# Varying a nanobody against the sulfur reduction protein DsrE

The target is the sulfur reduction protein DsrE from Nitrospirota: MSRYLVVASRDIAEYKGGDSLFDLSESLGKNQGNVFLFLVENGVLCARENSHFSSRMTDLASVGIQILADDVSCRARGIRRLTPGVHFSGMDELADAIGLGFDNIYWY

The starting nanobody, numbered sequentially along its chain, is: QWQLVESGGGLVQAGGSLRLSCTASGRTISNDVMGWYRQTAGNEREWVASIIDGGLTRYADSVKGRFTISRDNAKNTVYLQMNSLKPEDTAVYYCAAGDQISGPYDYGEDDVSWGQGTPVTVSS

A model of the two together, with the target as the first chain:
């Protein structure tokens, strides 16, 4: 089974390519991939509970995509609760995940 | 109805080891974030470690390098291996299951299922 890491550092509401992040993640997950979507810096903004993107993110989680949001980035932005299906994580966990190896890493 | 049951707590000398187990009954935990918290008298529960479905682990700075969380989905069980124990590790340890139980900034405590707790005492 393939392992994919997608790292997102930009607020998808402000980035023209934001929908492609979700579409790529979904496509990789449906193609029998094990997908980790890791949100850092402004990338955590879409993961807020009740954000405009909450329904899309819940859908991604429901197809098995592991969605992680850096807790330091969240705290710096006043994010106390995440959309259901998104988990708090950290930069040490991201570094460890990269060390375990992935078939591809996509940077947004 | 389902529940989390911890075991493996006890009295141990500083420098020693203990292995905590948490077995779920009544449902499968393979899709949950599983974690361990601990609590001393007069303080709020402190996050210790967590493990997600993909096997990624996360640890509090105070236990990193000494504690290891793992899971055995076939046994519906999560473990906390505690090595190089110190007196400051003395606490009641709770198993937790939920969506947002990771990290020191876990704001989703209301959505967490808890075990009964297992006391650990580390003597000097």
């Amino acid at each position: 089974m393939s392992r994919y890491l997608v790292v997102a550092s930009r607020d998808i509401a402000e980035y023209k390519g934001g929908d492609s992040l979700f579409d790529l993640s979904e496509s990789l997950g449906k193609n029998q991939g094990n997908v980790f979507l890791f949100l850092v810096e402004n990338g955590v903004l879409c993961a807020r509970e009740n954000s405009h993107f909450s329904s899309r993110m819940t859908d991604l989680a429901s197809v098995g995509i592991q969605i992680l949001a850096d807790d330091v980035s969240c705290r710096a932005r006043g994010i106390r609760r995440l959309t259901p299906g998104v988990h708090f994580s950290g930069m040490d966990e991201l570094a460890d995940a990269i060390g375990l190896g992935f078939d591809n890493i996509y940077w947004y | 109805q389902w529940q989390l049951v911890e075991s493996g707590g006890g009295l141990v000398q500083a420098g020693g080891s203990l292995r905590l187990s948490c077995t779920a009954s009544g449902r499968t935990i393979s899709n949950d974030v599983m974690g361990w918290y601990r609590q001393t008298a007069g303080n709020e529960r402190e996050w210790v470690a967590s493990i997600i479905d993909g096997g990624l682990t996360r640890y509090a700075d105070s236990v990193k390098g000494r504690f290891t969380i793992s899971r055995d989905n076939a046994k519906n069980t999560v473990y906390l291996q505690m090595n190089s124990l110190k007196p400051e590790d003395t606490a009641v340890y709770y198993c937790a299951a939920g969506d947002q139980i990771s990290g020191p900034y876990d704001y989703g405590e209301d959505d967490v299922s808890w075990g009964q707790g297992t006391p650990v005492t580390v003597s000097s």

All structures and binding effects here are computed, and none is measured in an experiment.

## Round 1: R58D

Q: What happens if R58, in the binder's CDR2 loop, becomes aspartate?

A: Predicted affinity falls, so the starting design remains the reference, the best design so far. R58 forms a salt bridge with target D71 and rests against target S89 and E93. Aspartate brings a negative charge toward those two acids, which probably repel it, and the variant has no reliable modelled pose.

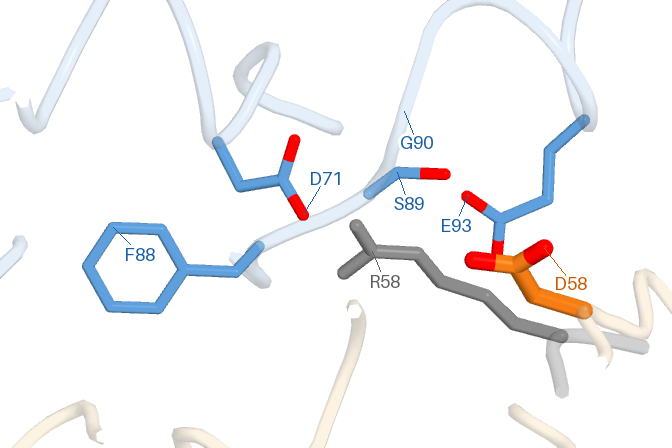
R58D near target D71 and E93, with the old side chain gray, the new one orange and target residues blue. These views use one predicted model apiece and draw its polar contacts as dashes; a bond that most other predictions lack is treated as absent in the text.

## Round 2: Q100P and Y105L

Q: How does the binder fare with Q100P and Y105L together in CDR3?

A: The pair is expected to reduce affinity. In the reference, Q100 touches target L82 and hydrogen bonds to its backbone, while Y105 lies against target D71 and R75. Proline lacks glutamine's amide and leucine lacks tyrosine's ring. Either loss could matter, but the variant cannot be placed confidently and the effects cannot be separated.

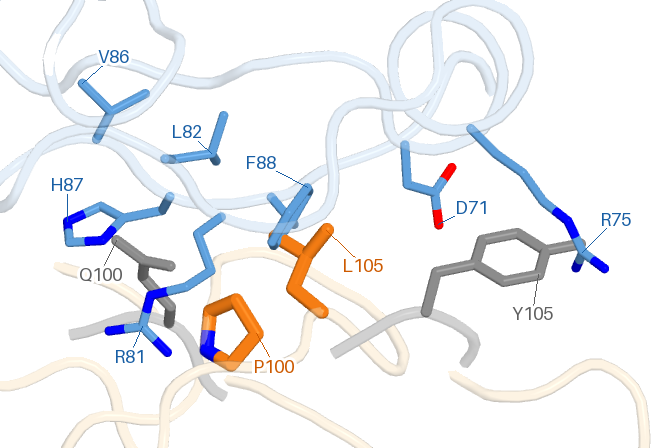
Q100P and Y105L laid onto the earlier pose, near target D71, R75 and L82.

## Round 3: S102L and Y107L

Q: What if leucine replaces both S102 and Y107 in CDR3?

A: Predicted affinity drops, and the reference stands. Binder S102 contacts target F88 and hydrogen bonds to its backbone, and binder Y107 leans on target R80. Leucine offers neither a hydroxyl nor an aromatic face, which may be the cost, though no dependable pose shows which change matters more.

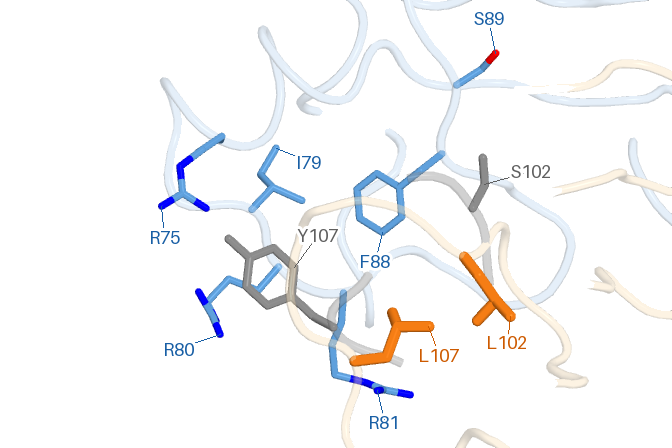
S102L and Y107L beside target R80, R81 and F88.

## Round 4: Y105W

Q: What does tryptophan do in place of Y105 in CDR3?

A: Predicted affinity rises, and Y105W enters the reference. Tyrosine touches target D71 and R75, whereas tryptophan settles on R75, where its broad ring plausibly suits arginine's flat, charged end.

The surrounding contacts shift too. Binder Y107 leaves target R80 for F88 and a hydrogen bond to D71, and the backbone of binder G108 bonds to target R81. Binder S102 stops packing against target F88, and binder D111 loses its salt bridge to target R81. The gain may therefore involve the whole loop.

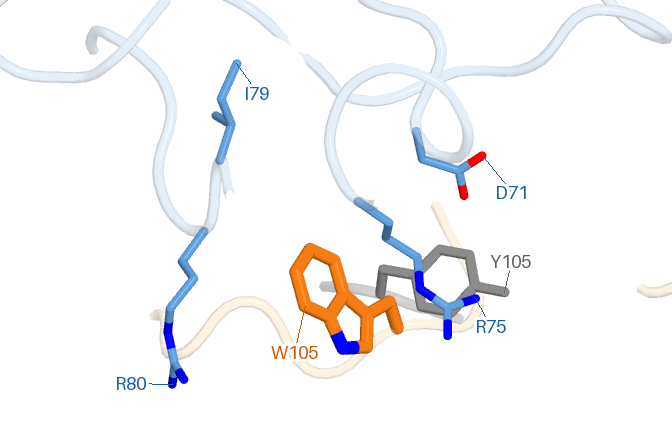
Y105W among target D71, R75, I79 and R80.

## Round 5: G103P

Q: Suppose flexible G103 in CDR3 becomes proline. What follows?

A: This change is expected to reduce affinity and is set aside. G103 only grazes target D71, and the variant has no trustworthy pose, so contacts do not explain the result. Placing a proline directly before binder P104 may restrict the loop to an awkward shape.

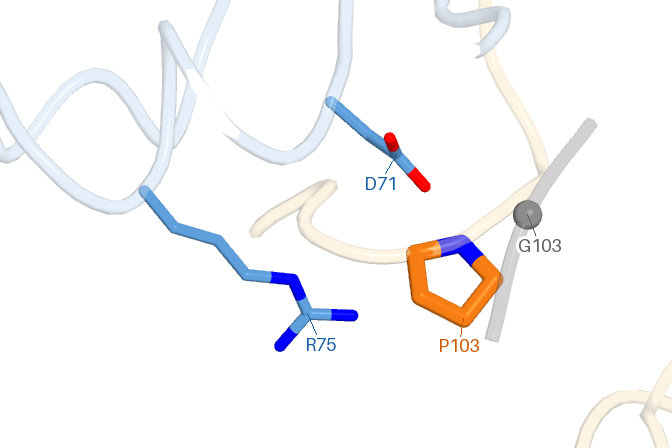
G103P near target D71 and R75.

## Round 6: P104A

Q: And if the neighbouring CDR3 residue, P104, becomes alanine?

A: Predicted affinity falls sharply, leaving the reference unchanged. P104 hardly reaches target D71, so lost contact is a poor explanation, and the variant's placement is uncertain. With glycine just before it, alanine may leave this stretch of the loop too mobile.

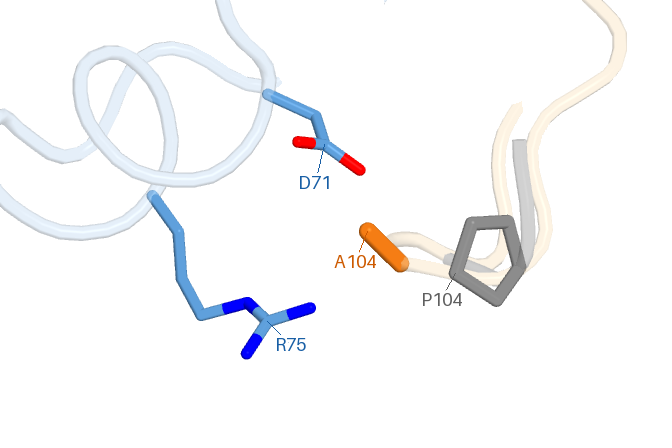
P104A near target D71 and R75.

## Round 7: R58N and D99Q

Q: What comes of swapping two charges for neutral amides, with R58N in CDR2 and D99Q in CDR3?

A: A large fall in affinity is predicted, and neither change is kept. In the reference, R58 forms salt bridges with target D71 and E93, while D99 hydrogen bonds to target H87 and the backbone of G85. Asparagine cannot make salt bridges, and the longer glutamine may misalign those hydrogen bonds. No convincing pose emerges, and neither change can be singled out.

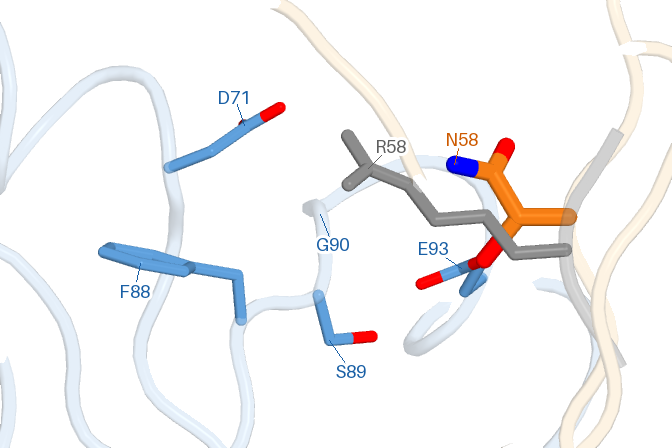
R58N near target D71, S89 and E93.

## Round 8: R58T

Q: How does threonine do at CDR2 position 58, with nothing else changed?

A: It is expected to reduce affinity greatly, so R58 stays. Threonine is short and uncharged, and probably replaces neither arginine's salt bridges to target D71 and E93 nor its contact with S89. The variant cannot be positioned reliably, but the outcome suggests that simply avoiding a negative charge here is not enough.

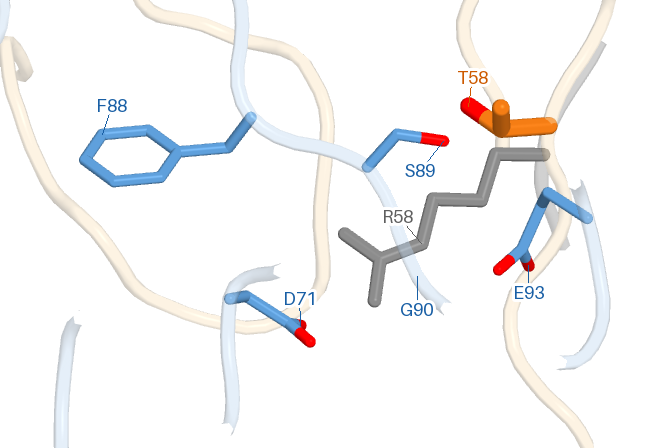
R58T near target D71, S89 and E93.

## Round 9: W105S

Q: What if W105 in CDR3 shrinks to serine?

A: Predicted affinity falls, and the reference keeps tryptophan. Where the ring rests on target R75, serine only brushes R75 and D71. Hydrogen bonds also disappear from binder D99 to target H87, from binder Y107 to target D71, and from binder G108 to target R81, although binder S102 regains its packing against target F88. The ring seems to support its neighbours as well as making its own contact.

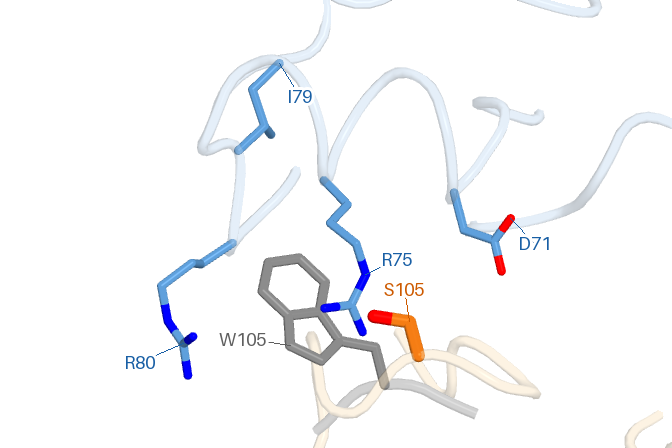
W105S among target D71, R75, I79 and R80.

## Round 10: Q100D

Q: Where does aspartate in place of Q100 in CDR3 leave the binder?

A: Predicted affinity drops steeply, so Q100 is retained. Glutamine reaches the backbone of target L82 with a hydrogen bond and lies against L82 and F88. Aspartate is shorter, and its charged side chain cannot donate a hydrogen bond. That is a likely cause, though there is no reliable pose to confirm it.

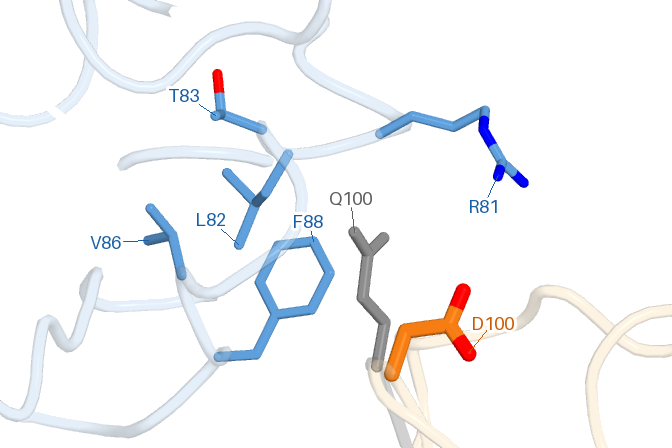
Q100D laid onto the earlier pose, near target R81, L82 and F88.

## Round 11: G103P and P104A

Q: What happens when G103P and P104A are made together in CDR3?

A: The pair is expected to enhance affinity, and both changes join Y105W in the reference. P103 only skims target D71, as glycine does, but A104 now sits against target D71 and R75. Binder S102 trades its hydrogen bond to the target F88 backbone for a bond and packing with D71. Binder D99 gains a salt bridge to target R81 while giving up side-chain hydrogen bonds to G85 and H87.

Each change alone lowers predicted affinity, so the benefit belongs to the combination. Moving the proline one place earlier may keep the loop firm while giving it a better-fitting bend.

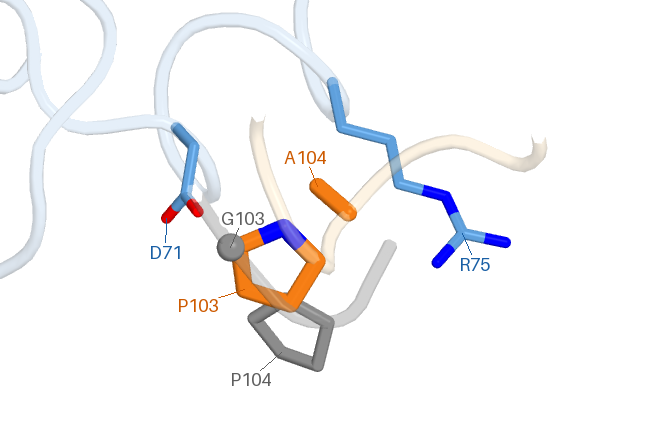
G103P and P104A near target D71 and R75, with the old binder laid onto the new pose.

## Round 12: W105S

Q: In this altered CDR3, what does serine do at position 105?

A: Predicted affinity falls sharply, and W105 stays. In the current reference, tryptophan touches target I79, R80 and F88 as well as R75. Serine is too small to cover that surface, and the variant finds no credible pose. The ring's wider role may explain why the same change costs more than in round 9.

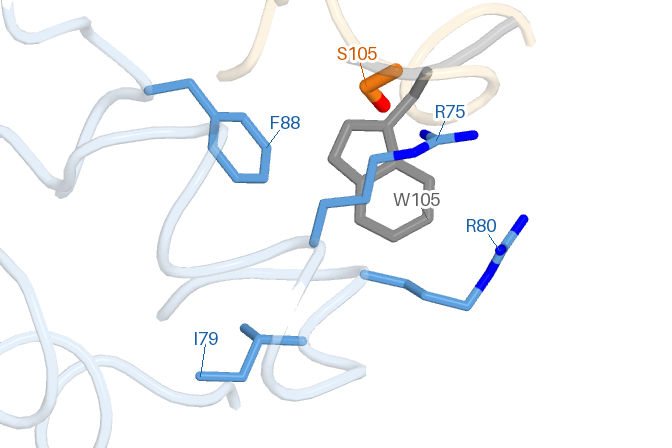
W105S among target R75, I79, R80 and F88.

## Round 13: R58P

Q: What is the effect of proline at position 58 in CDR2?

A: It is expected to reduce affinity substantially, so the reference holds. Here R58 pairs with target D71, touches S89 and hydrogen bonds to the S89 backbone. Proline has no charge or hydrogen bond donor and may also distort the binder's backbone, though the variant's placement is too uncertain to tell.

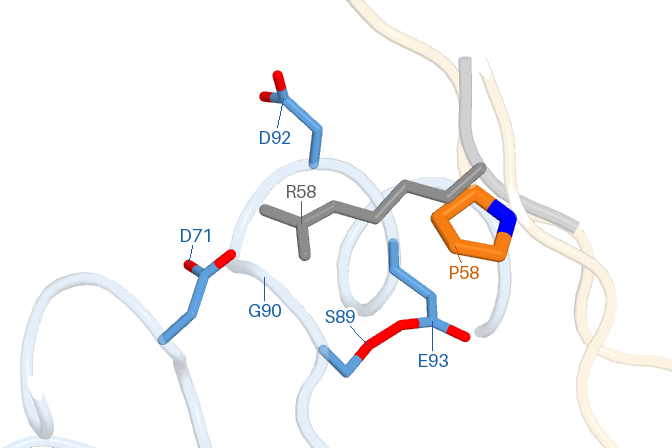
R58P near target D71, S89 and E93.

## Round 14: I52V

Q: What if I52 in CDR2 is trimmed to valine?

A: Predicted affinity is essentially unchanged, and the reference keeps isoleucine. Both side chains rest against target H87, although binder V33 loses its contact with that histidine in the variant. Neither this contact nor isoleucine's extra carbon appears to contribute much.

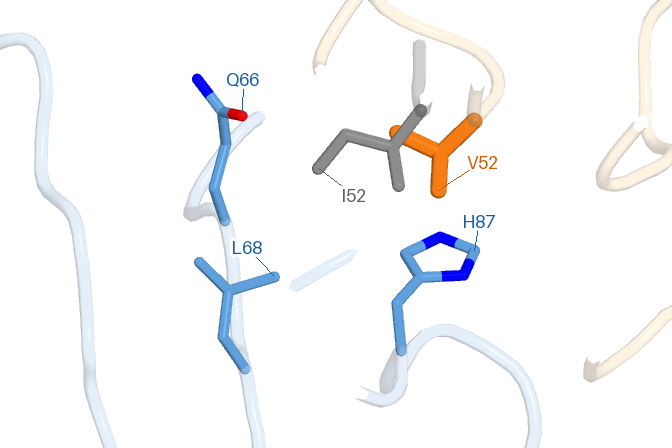
I52V beside target Q66, L68 and H87.

## Round 15: R58Y

Q: How does tyrosine compare with arginine at position 58 in CDR2?

A: Predicted affinity falls far below that of the reference. Tyrosine has bulk and can hydrogen bond, but it cannot reproduce the salt bridge to target D71, and no dependable pose shows it taking over the contacts with S89. Taken with the other replacements, this suggests that the site needs a positive charge on a long side chain.

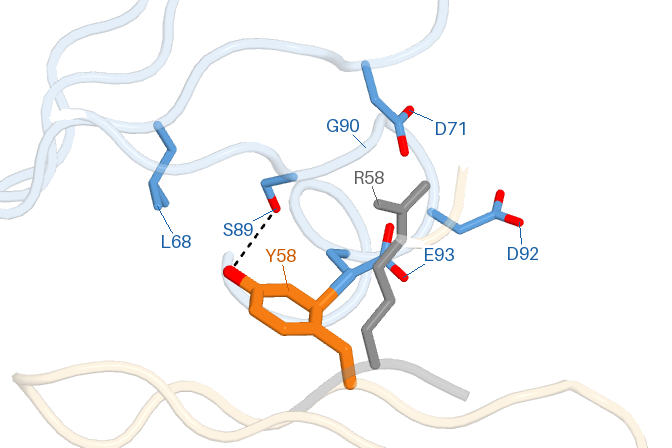
R58Y near target L68, D71, S89 and E93.

## Round 16: L56K

Q: What happens when L56 in CDR2 becomes lysine?

A: The change is expected to reduce affinity markedly and is not carried forward. Leucine makes a hydrophobic contact with target F36. The variant's pose is unresolved, but lysine would probably have to shed water from its charged tip to occupy this nonpolar spot.

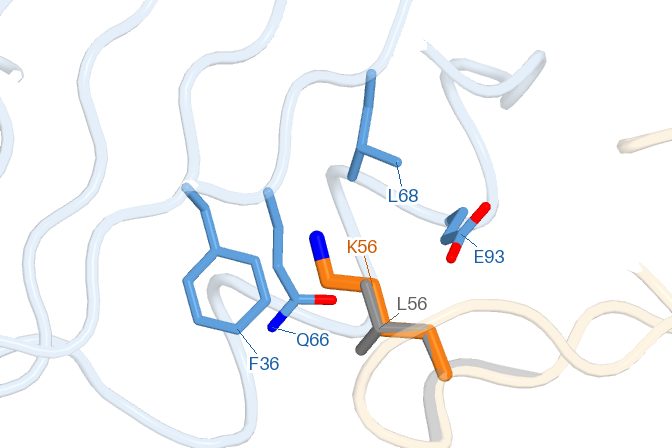
L56K laid onto the earlier pose, near target F36, Q66, L68 and E93.

## Round 17: S102H

Q: And histidine in place of S102 in CDR3?

A: Predicted affinity falls a long way, so serine remains. S102 fits against target D71 and F88 and hydrogen bonds to D71. Histidine can form hydrogen bonds too, but its ring may be too large for the space. Without a reliable pose, crowding remains an inference.

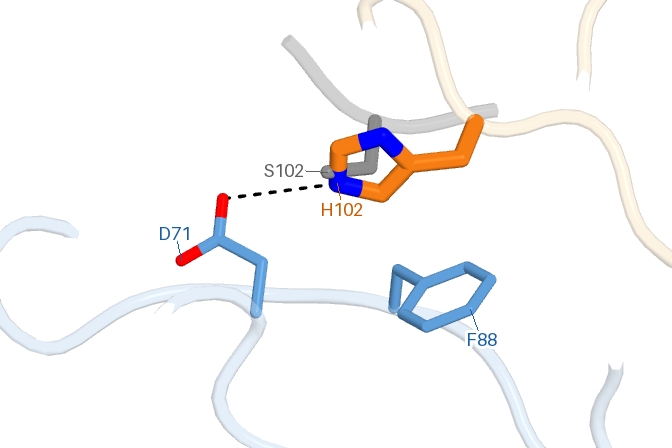
S102H beside target D71 and F88.

## Round 18: I52T

Q: What does threonine do in place of I52 in CDR2?

A: Predicted affinity rises, and I52T joins the reference. Threonine keeps the contact with target H87, while binder D53 gains a hydrogen bond to H87 and binder L56 gains contact with target Q66. Binder V33 loses touch with H87, as it does with valine at position 52. Since valine is similar in shape and brings no gain, threonine's polarity probably makes the difference, perhaps by helping its neighbours settle.

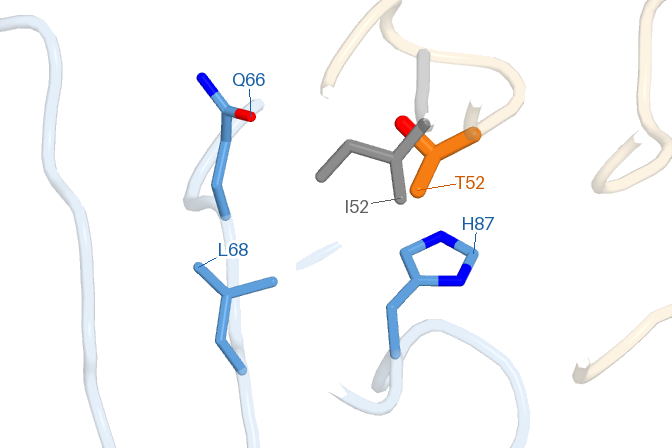
I52T beside target Q66, L68 and H87.

## The resulting design

The best design overall comes from round 18 and carries I52T, G103P, P104A and Y105W. Its predicted affinity is far above that of the start, and its interface is modelled with moderate confidence.

Its sequence is: QWQLVESGGGLVQAGGSLRLSCTASGRTISNDVMGWYRQTAGNEREWVASITDGGLTRYADSVKGRFTISRDNAKNTVYLQMNSLKPEDTAVYYCAAGDQISPAWDYGEDDVSWGQGTPVTVSS

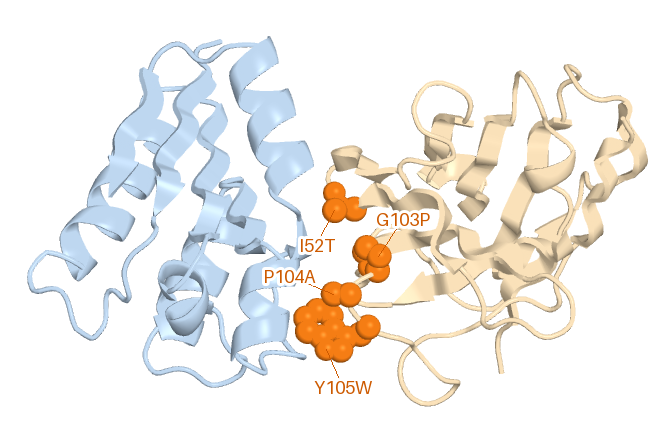
The whole final complex, with the target pale blue, the binder pale orange and side chains that differ from the start as orange spheres.

## What DsrE wants from a binder

In CDR2, the predictions favor arginine at 58, reaching the target's acidic D71 and E93. They also favor a hydrophobic leucine at 56, which ends up against target Q66 and L68, and a small, polar threonine at 52 beside target H87.

In CDR3, they favor glutamine at 100 to bond with the target L82 backbone, a compact serine at 102 between target D71 and F88, and a large aromatic at 105, where tryptophan spans target R75, I79, R80 and F88. Proline at 103 and alanine at 104 are favored as a pair. The final model also has salt bridges from binder K64, D99 and D111 to target D96, R81 and R80 respectively, though no round tests these individually.

The predictions argue against removing or reversing the charge at 58, putting lysine at 56 or aspartate at 100, enlarging 102, shrinking 105, and making either of the changes at 103 and 104 without the other.